Shaping a minibinder against FlhC

The surface this binder covers on FlhC, a flagellar transcriptional regulator from Enterobacter cloacae subsp. cloacae, is mostly helical. Aromatic and aliphatic side chains line it, mixed with polar ones, and beside the helices lies a patch of strands and loops with glycines, cysteines and a leucine. The binder is a 65-residue miniprotein that meets this surface with its second and third helices.

Target sequence: MCGEKSLLQEIDEVNIAMGLISLGARMQVLESETSLSRRRLLRLYKELRGCPPPKGMLPFSEDWFMSWEQNIHSSMFYNIYLYLKKTEQGRSIEMLMKTYRLYLEQCSTCSDEKPVLGLTRAWTLLRFIDCGIISRKACSVCGGGFIVTTEFIKNPFTCSLCSPPSRALKKSQVSNTGLLGTFAAPEIMTA

Starting binder: MEEAKKLIKKMKKKKNPTMDDLRELYRVRTKVMDEAIESDDGSGSEEIYEVISQLIFLFFSFLQQ

A model of the two together, with the target as the first chain:
């Protein structure tokens, strides 16, 4: 049924697509979140970015979100999302975009590198949460909210900041502390 | 809110952040957000947003060090 959309509906769809493209969305997100044809999305992408969209698809595995740095960034993203969704009005896709812009703003002022969490990963995270594969839980030690794989939640749950892997401790402590307040209990350091 | 403002002031002066500092920034942000989510009124929402944004900024700044 071509040409039956109202101009307002079409403008709305194009605005959503433009926002997602500017934030780095892959075609899988654009095709899922808009009713625009693939041909129109490819044209819009080229007009906005000056290049075709990245080829291929990201793997859809919840394991990516559970690595140390990825878990921290994804958890922060989701906490911002919950806050905005409760305190502001709008559609879920609009909340995703607002959340991601805030996340980028906080990360990009600290680094010139690519963000740890890309938009397509953030979109995938929300889908995993919606279907219950990933959940949010408060850490039993610090009280912070972190995402976890629903089936593998330990009780009590201890988060990535309170129980980091050995590699994360060396990276974080070397960059952060020169001071000696970082010794963990010997049990944390056993092989 | 007052805890968050004190923490922001303290952390802006800090040169050598620690894992404890990261944990504290994350914990306090969680508390401010949870309190804002549970509130039924919107009073002070610009101030709350600014405080949350500063806590997140400091957290990522320290995390990358």
């Amino acid at each position: 049924m071509c040409g039956e959309k109202s101009l307002l509906q079409e403008i709305d769809e194009v605005n959503i697509a433009m926002g997602l493209i500017s934030l780095g969305a892959r075609m899988q997100v654009l095709e899922s979140e808009t009713s625009l044809s693939r041909r129109r999305l490819l044209r819009l992408y080229k007009e906005l970015r000056g290049c075709p969209p990245p080829k291929g698809m990201l793997p859809f595995s919840e394991d990516w979100f559970m690595s140390w740095e990825q878990n921290i960034h994804s958890s922060m993203f989701y906490n911002i999302y919950l806050y905005l969704k409760k305190t502001e009005q709008g559609r879920s896709i609009e909340m995703l975009m607002k959340t991601y812009r805030l996340y980028l703003e906080q990360c990009s002022t600290c680094s010139d590198e690519k963000p740890v969490l890309g938009l397509t990963r953030a979109w995938t995270l929300l889908r995993f949460i919606d279907c219950g594969i990933i959940s949010r839980k408060a850490c039993s030690v610090c009280g912070g909210g972190f995402i976890v794989t629903t089936e593998f939640i330990k009780n009590p749950f201890t988060c990535s900041l309170c129980s980091p892997p050995s590699r994360a401790l060396k990276k974080s402590q070397v960059s952060n502390t020169g001071l000696l307040g970082t010794f963990a209990a010997p049990e944390i350091m056993t092989a | 809110m007052e805890e968050a403002k004190k923490l922001i002031k303290k952390m802006k002066k800090k040169k050598n952040p620690t894992m404890d500092d990261l944990r504290e920034l994350y914990r306090v942000r969680t508390k401010v957000m949870d309190e804002a989510i549970e509130s039924d009124d919107g009073s002070g929402s610009e101030e709350i947003y600014e405080v949350i944004s500063q806590l997140i900024f400091l957290f990522f700044s320290f995390l990358q060090q």

Every structure and binding outcome here is a prediction, untested by experiment. Each round applies its changes to the parent sequence, meaning the best design so far, and is judged against it. Changes are always in the binder, and target residues are identified as such.

Round 1 tries T30H/F59W/F62L/L63K, and the predicted effect is strongly negative. In the parent sequence, T30 lies against target G144, while F59 and L63 cover a hydrophobic patch that includes target W68, I72 and M76. Extra bulk or a new charge could disturb that fit, but the variant has no reliable placement and no single change can be blamed.

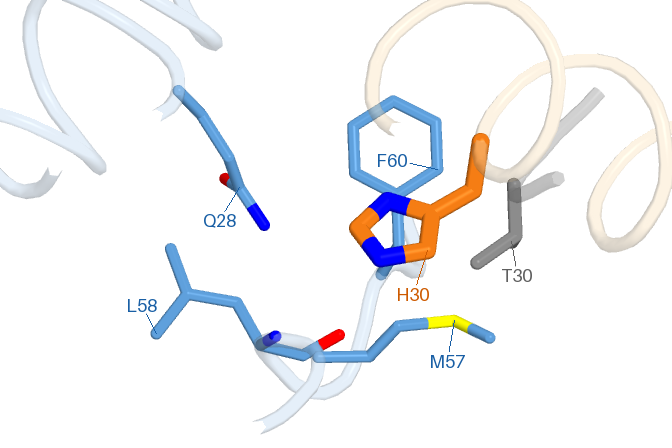
T30H near target Q28, M57, L58 and F60, with the old binder overlaid on the new pose, the old side chain gray, the new one orange and target residues blue. Only one of the repeated predictions is pictured each time, with dashes for its possible hydrogen bonds; only those that persist from model to model count as bonds in the text.

In round 2, S53K/I56V/F57S/Q64H is predicted to be neutral. Along helix 3, K53 reaches target L102 and H64 forms a hydrogen bond to target H73. Meanwhile, the shorter V56 loses target I80, and position 57 gives up a backbone hydrogen bond to target Q106. Gains and losses may cancel, and the parent sequence stays.

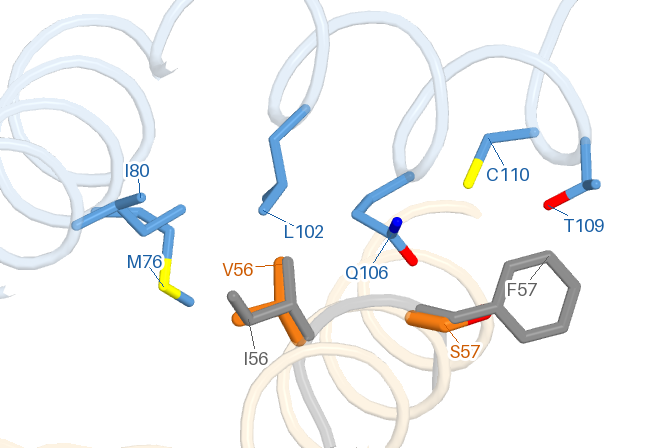
I56V and F57S with target M76, I80, L102 and Q106.

Round 3 tests I48T, with essentially no predicted effect. The helix 3 isoleucine rests against target Y83, which the smaller, more polar threonine only grazes. Either this contact matters little, or new backbone hydrogen bonds from binder residues 17 to 19 to target Q173 and V174 compensate.

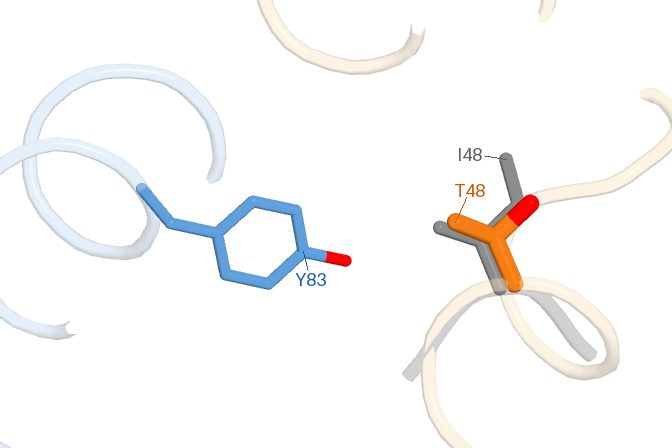
I48T beside target Y83.

With P17Q/R23W/I37Q, the round 4 design is expected to be a much weaker binder. In helix 2, R23 normally donates a hydrogen bond to the backbone of target L161, and I37 lies against target Y83 and K86. Losing either could be costly, as could replacing a rigid loop proline, but the modelled complex is too uncertain to say.

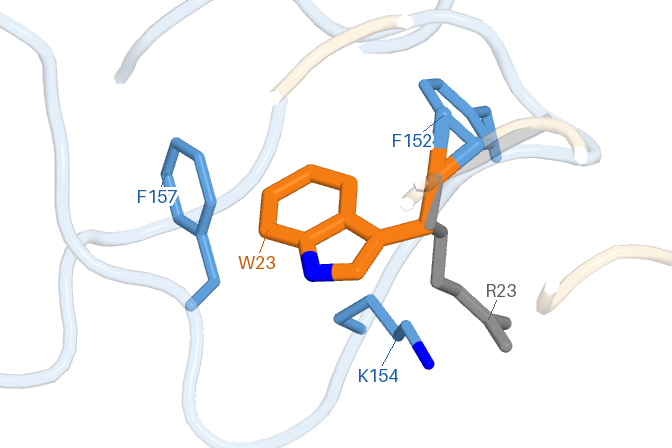
R23W near target F152, K154 and F157, with the old binder overlaid on the new pose.

Round 5 brings L22I/T30N/S53K/F57S, which is predicted to be highly deleterious. The original residues lie near target L161, G144 and Q106, and their replacements cannot be placed with confidence. Since S53K/F57S is tolerated in round 2, suspicion falls on the helix 2 pair, although the accompanying changes differ too.

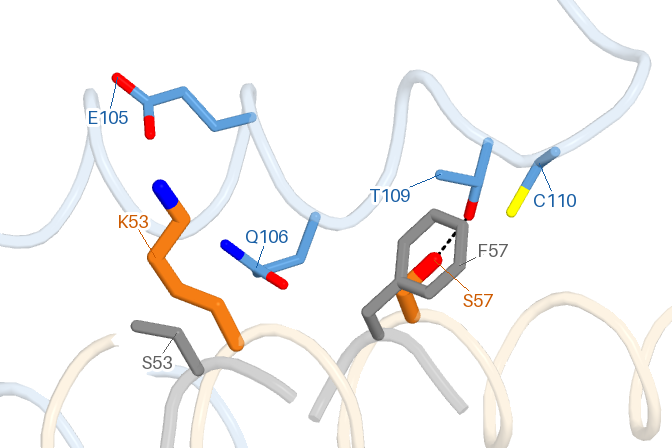
F57S and S53K with target E105, Q106, T109 and C110.

For P17H/I37F/F57Q/Q64A in round 6, the predicted effect is large and negative. A phenyl ring may not fit where I37 meets target Y83 and K86, and replacing F57 may unsettle the helix beside target Q106. Without a dependable pose, both remain guesses.

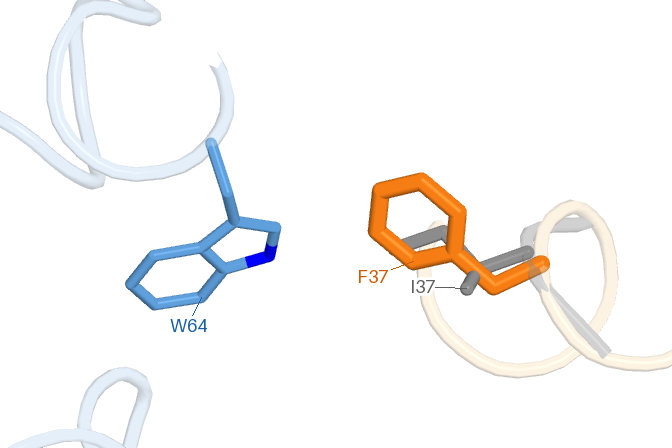
I37F near target W64, with the old binder superimposed on the new pose.

Round 7 takes F57S alone, and the result is expected to be a far weaker binder. F57 hydrogen bonds to target Q106 through its backbone, which serine could also do. The contacts therefore do not explain why this variant fails to settle into a convincing position.

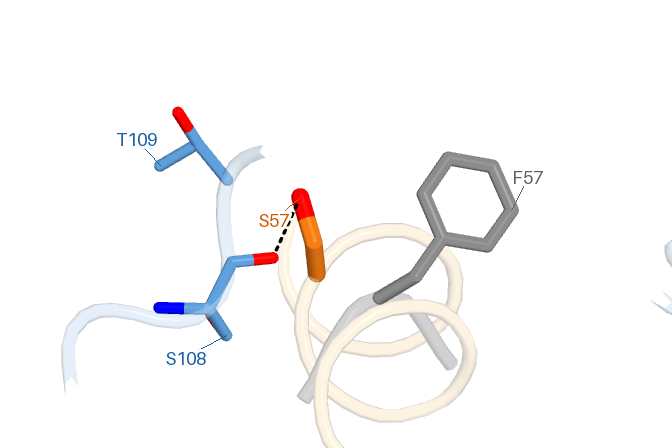
F57S near target S108 and T109, with the old binder overlaid on the new pose.

In round 8, P17H/L22Q/Y26F/M33V is predicted to be strongly deleterious. Y26 forms hydrogen bonds with target N79 and the backbone of target G145, and phenylalanine lacks the hydroxyl for them. Valine also lacks the reach of M33, which spans target N79, I80 and Y83. These are plausible costs, but the changes come together and the new pose is unreliable.

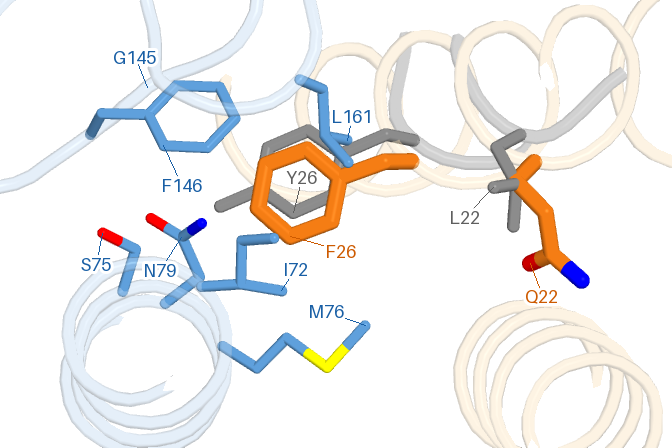
Y26F and L22Q with target I72, M76, N79, G145, F146 and L161.

Round 9 combines T30S/F57S/S61I/Q64H, and the predicted effect is sharply negative. T30 loses a methyl group beside target G144, while S61 and Q64 have little contact to lose. No trustworthy pose emerges. F57S, already damaging by itself in this parent sequence, may be enough to account for the result.

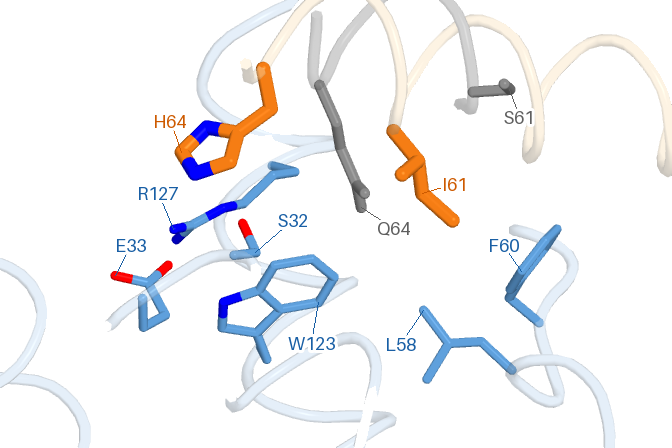
Q64H and S61I near target S32, E33, L58, F60, W123 and R127, with the old binder superimposed on the new pose.

Round 10 tests S53K, which is predicted to be beneficial. Serine in helix 3 only brushes target Q106, whereas lysine lies against it, probably because its long aliphatic stem bridges the gap. Although binder A36 loses contact with target Y83, the S53K design becomes the parent sequence.

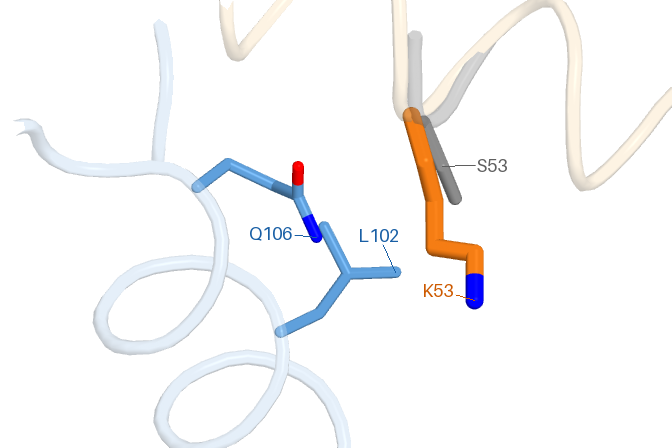
S53K with target L102 and Q106.

F57S returns in round 11, and its predicted effect is negligible. Serine gives up most of the phenylalanine's contact with target Q106, but binder Y49 picks up target Y83 and binder Q64 bonds to the backbone of target C107. The only difference from round 7 is K53, so the lysine's hold on this region may make the ring dispensable. The parent sequence is unchanged.

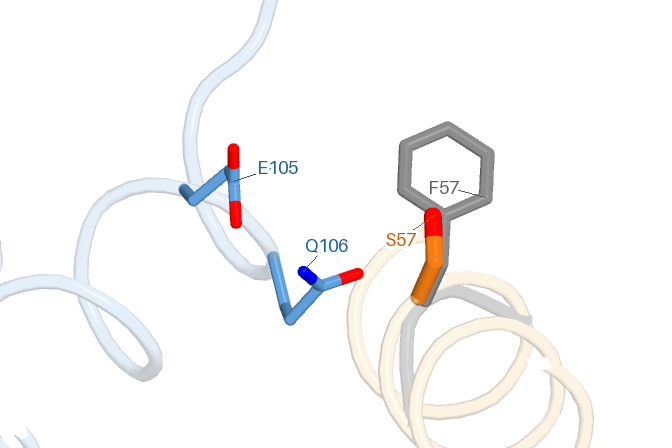
F57S with target E105 and Q106.

The round 12 design, carrying R23W, is expected to be a much weaker binder. Arginine stretches along target L161 and C162 and hydrogen bonds to the leucine's backbone. A broad, rigid indole probably cannot do both jobs, and the variant has no well-defined pose. This change alone could also explain round 4.

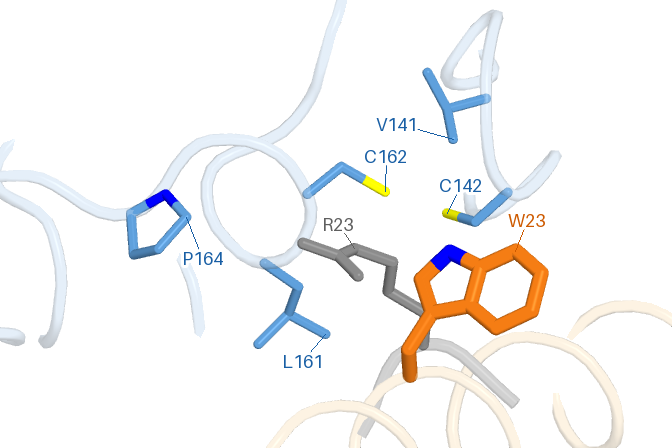
R23W with target V141, C142, L161, C162 and P164.

Round 13 applies I8V/F57S/Q64H, and the predicted effect is slightly positive. Q64, at the end of helix 3, hardly reaches the target, but H64 hydrogen bonds to target E69 and H73 and touches target C110. Histidine can both donate and accept hydrogen bonds, which may suit this polar edge. It cannot take sole credit, since the binder also shifts and its A36 regains target Y83. S57 only skims target Q106, and position 8 in helix 1 stays off the interface. All three changes are carried forward.

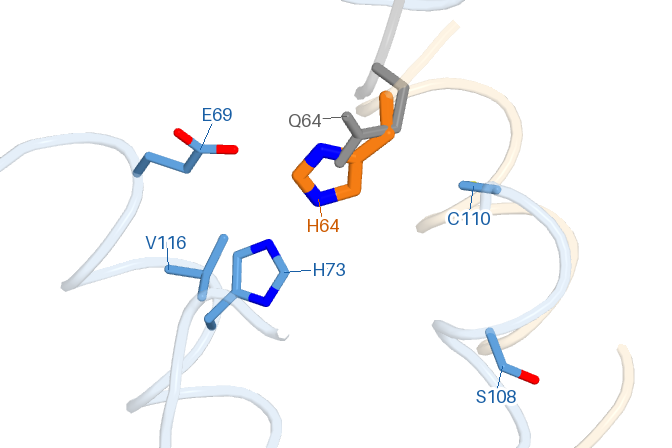
Q64H with target E69, H73, S108, C110 and V116.

In round 14, I56V is predicted to be deleterious. Isoleucine reaches from helix 3 to target M76, I80 and Q106, and valine, one carbon shorter, loses I80 just as in round 2. The likely cost is a less well filled hydrophobic patch, though contacts around binder M19 also rearrange. I56 stays.

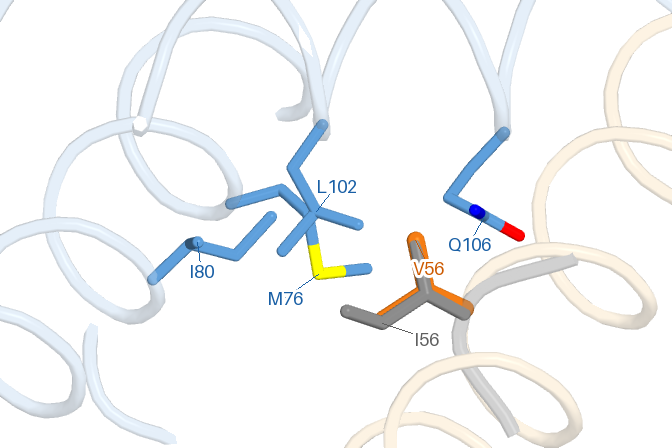
I56V with target M76, I80, L102 and Q106.

Round 15 makes the change K6R, which is predicted to be neutral. It preserves the positive charge at a helix 1 position where neither residue engages the target. Binder P17 and T18 gain contacts with target V174, to no evident advantage.

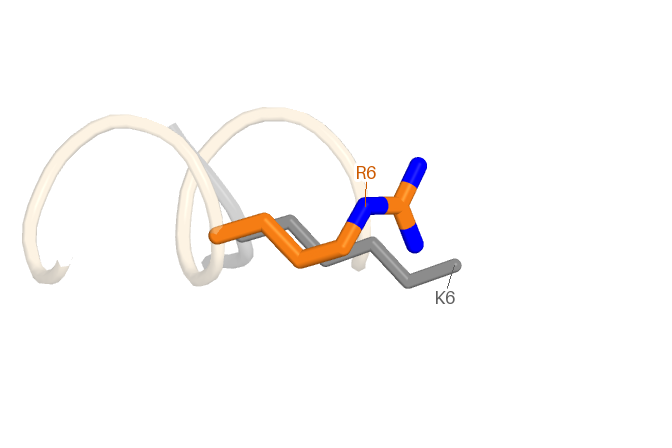
K6R, with no target residue close enough to be drawn.

With L22V/R29A/G42D/S61L, round 16 gives a design expected to be a slightly stronger binder. Position 22 still only grazes target L161, and A29 surrenders most of the arginine's contact with target M76. Loop position 42 and helix 3 position 61 have no lasting contact before or after. The pose shifts and binder M19 leaves target L161 and P164, so the contacts offer no clear reason for the gain. All four changes enter the parent sequence.

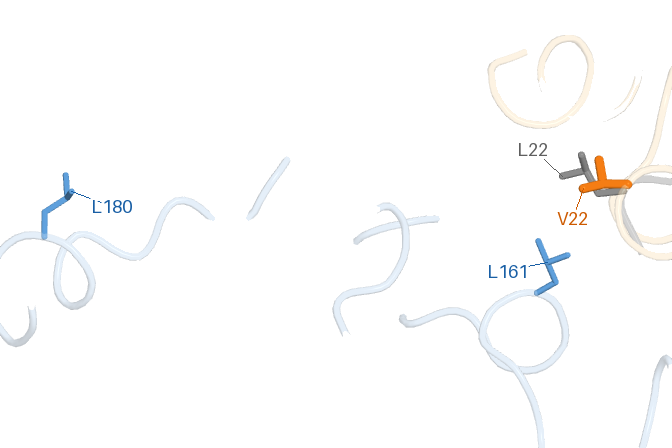
L22V with target L161 and L180.

Round 17 tries Y26F/T30N/I52V/I56V, and predicted binding is about the same. F26 keeps the ring against target M76, F146 and L161 but loses the tyrosine's hydrogen bonds. N30, one helical turn away, now bonds to target N79, R136 and the G145 backbone, so its amide may take over the hydroxyl's role. V52 still meets target Y83, and V56 here retains target I80, which could be why the cost seen in round 14 is absent. The set is not adopted.

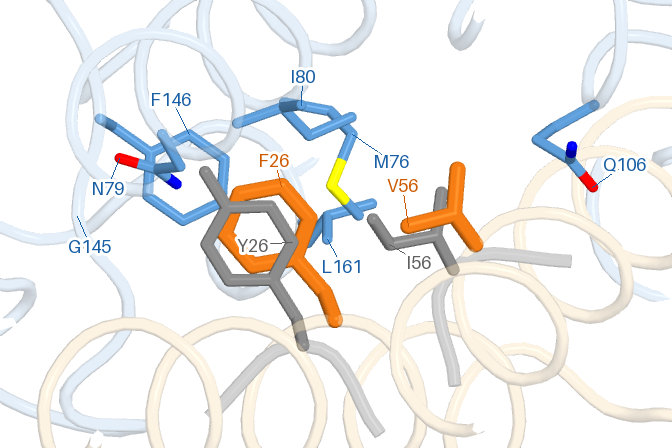
Y26F and I56V with target M76, N79, I80, Q106, G145, F146 and L161.

For I52V alone, in round 18, the predicted effect is neutral. Valine draws back from target Y83, while binder I48, a turn away on helix 3, closes in on the same ring. The neighbours appear able to share the work of covering it, and the parent sequence stands.

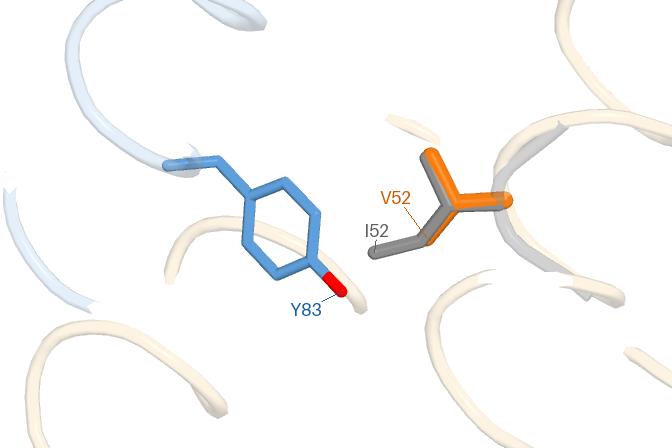
I52V beside target Y83.

Round 19 revisits I48T, which is expected to leave binding much as it is. Both residues make only glancing contact with target Y83, so there is probably little to lose. Elsewhere, binder T30 gains a hydrogen bond to target N79 and binder Y49 slips off target Y83. The change is not kept.

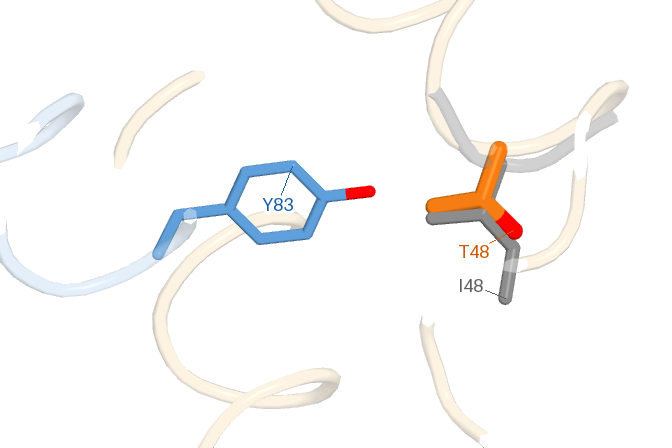
I48T next to target Y83.

The best design is the one from round 16, which carries I8V/L22V/R29A/G42D/S53K/F57S/S61L/Q64H. It is expected to be a much stronger binder than the starting design, and its interface is modelled with confidence.

Final binder: MEEAKKLVKKMKKKKNPTMDDVRELYRVATKVMDEAIESDDDSGSEEIYEVIKQLISLFFLFLHQ

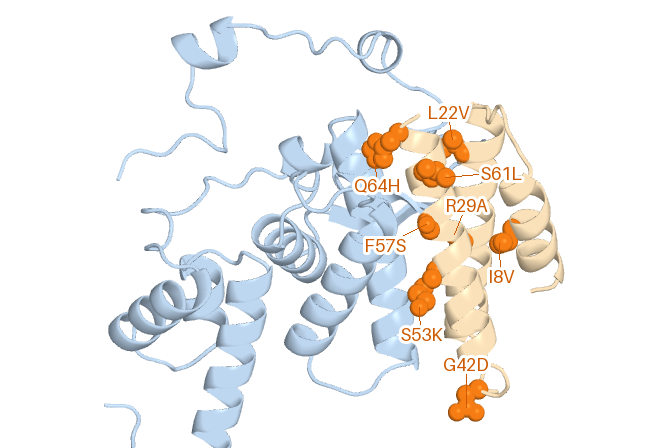
The whole final complex, with the target pale blue, the binder pale orange and side chains that differ from the start as orange spheres.

On helix 2, the predictions favor side chains that combine packing with hydrogen bonds to the target's backbone. R23 does this at target L161, and Y26 at target G145, with a further bond to target N79. The loss of that tyrosine's hydroxyl is tolerated only in the variant where N30 supplies similar bonds. Hydrophobic M33, A36 and I37 gather around target Y83, and D34 forms a salt bridge with target R136, though none of these is tested alone.

On helix 3, the predictions favor a hydrophobic face, with I56 long enough to reach target I80 and with F59, F60 and L63 covering the region of target W68, I72, M76 and Y103. Lysine at 53, against target Q106, is the one change predicted to help by itself. Histidine at 64, bonded to target H73, belongs to a slightly beneficial set. Positions 48 and 52 accept smaller side chains without a predicted gain.

The changes to avoid are tryptophan at 23, valine at 56 on its own, and serine at 57 without lysine at 53. Combinations that put extra bulk or charge on the hydrophobic face also fare badly in the predictions, although the individual culprits remain uncertain.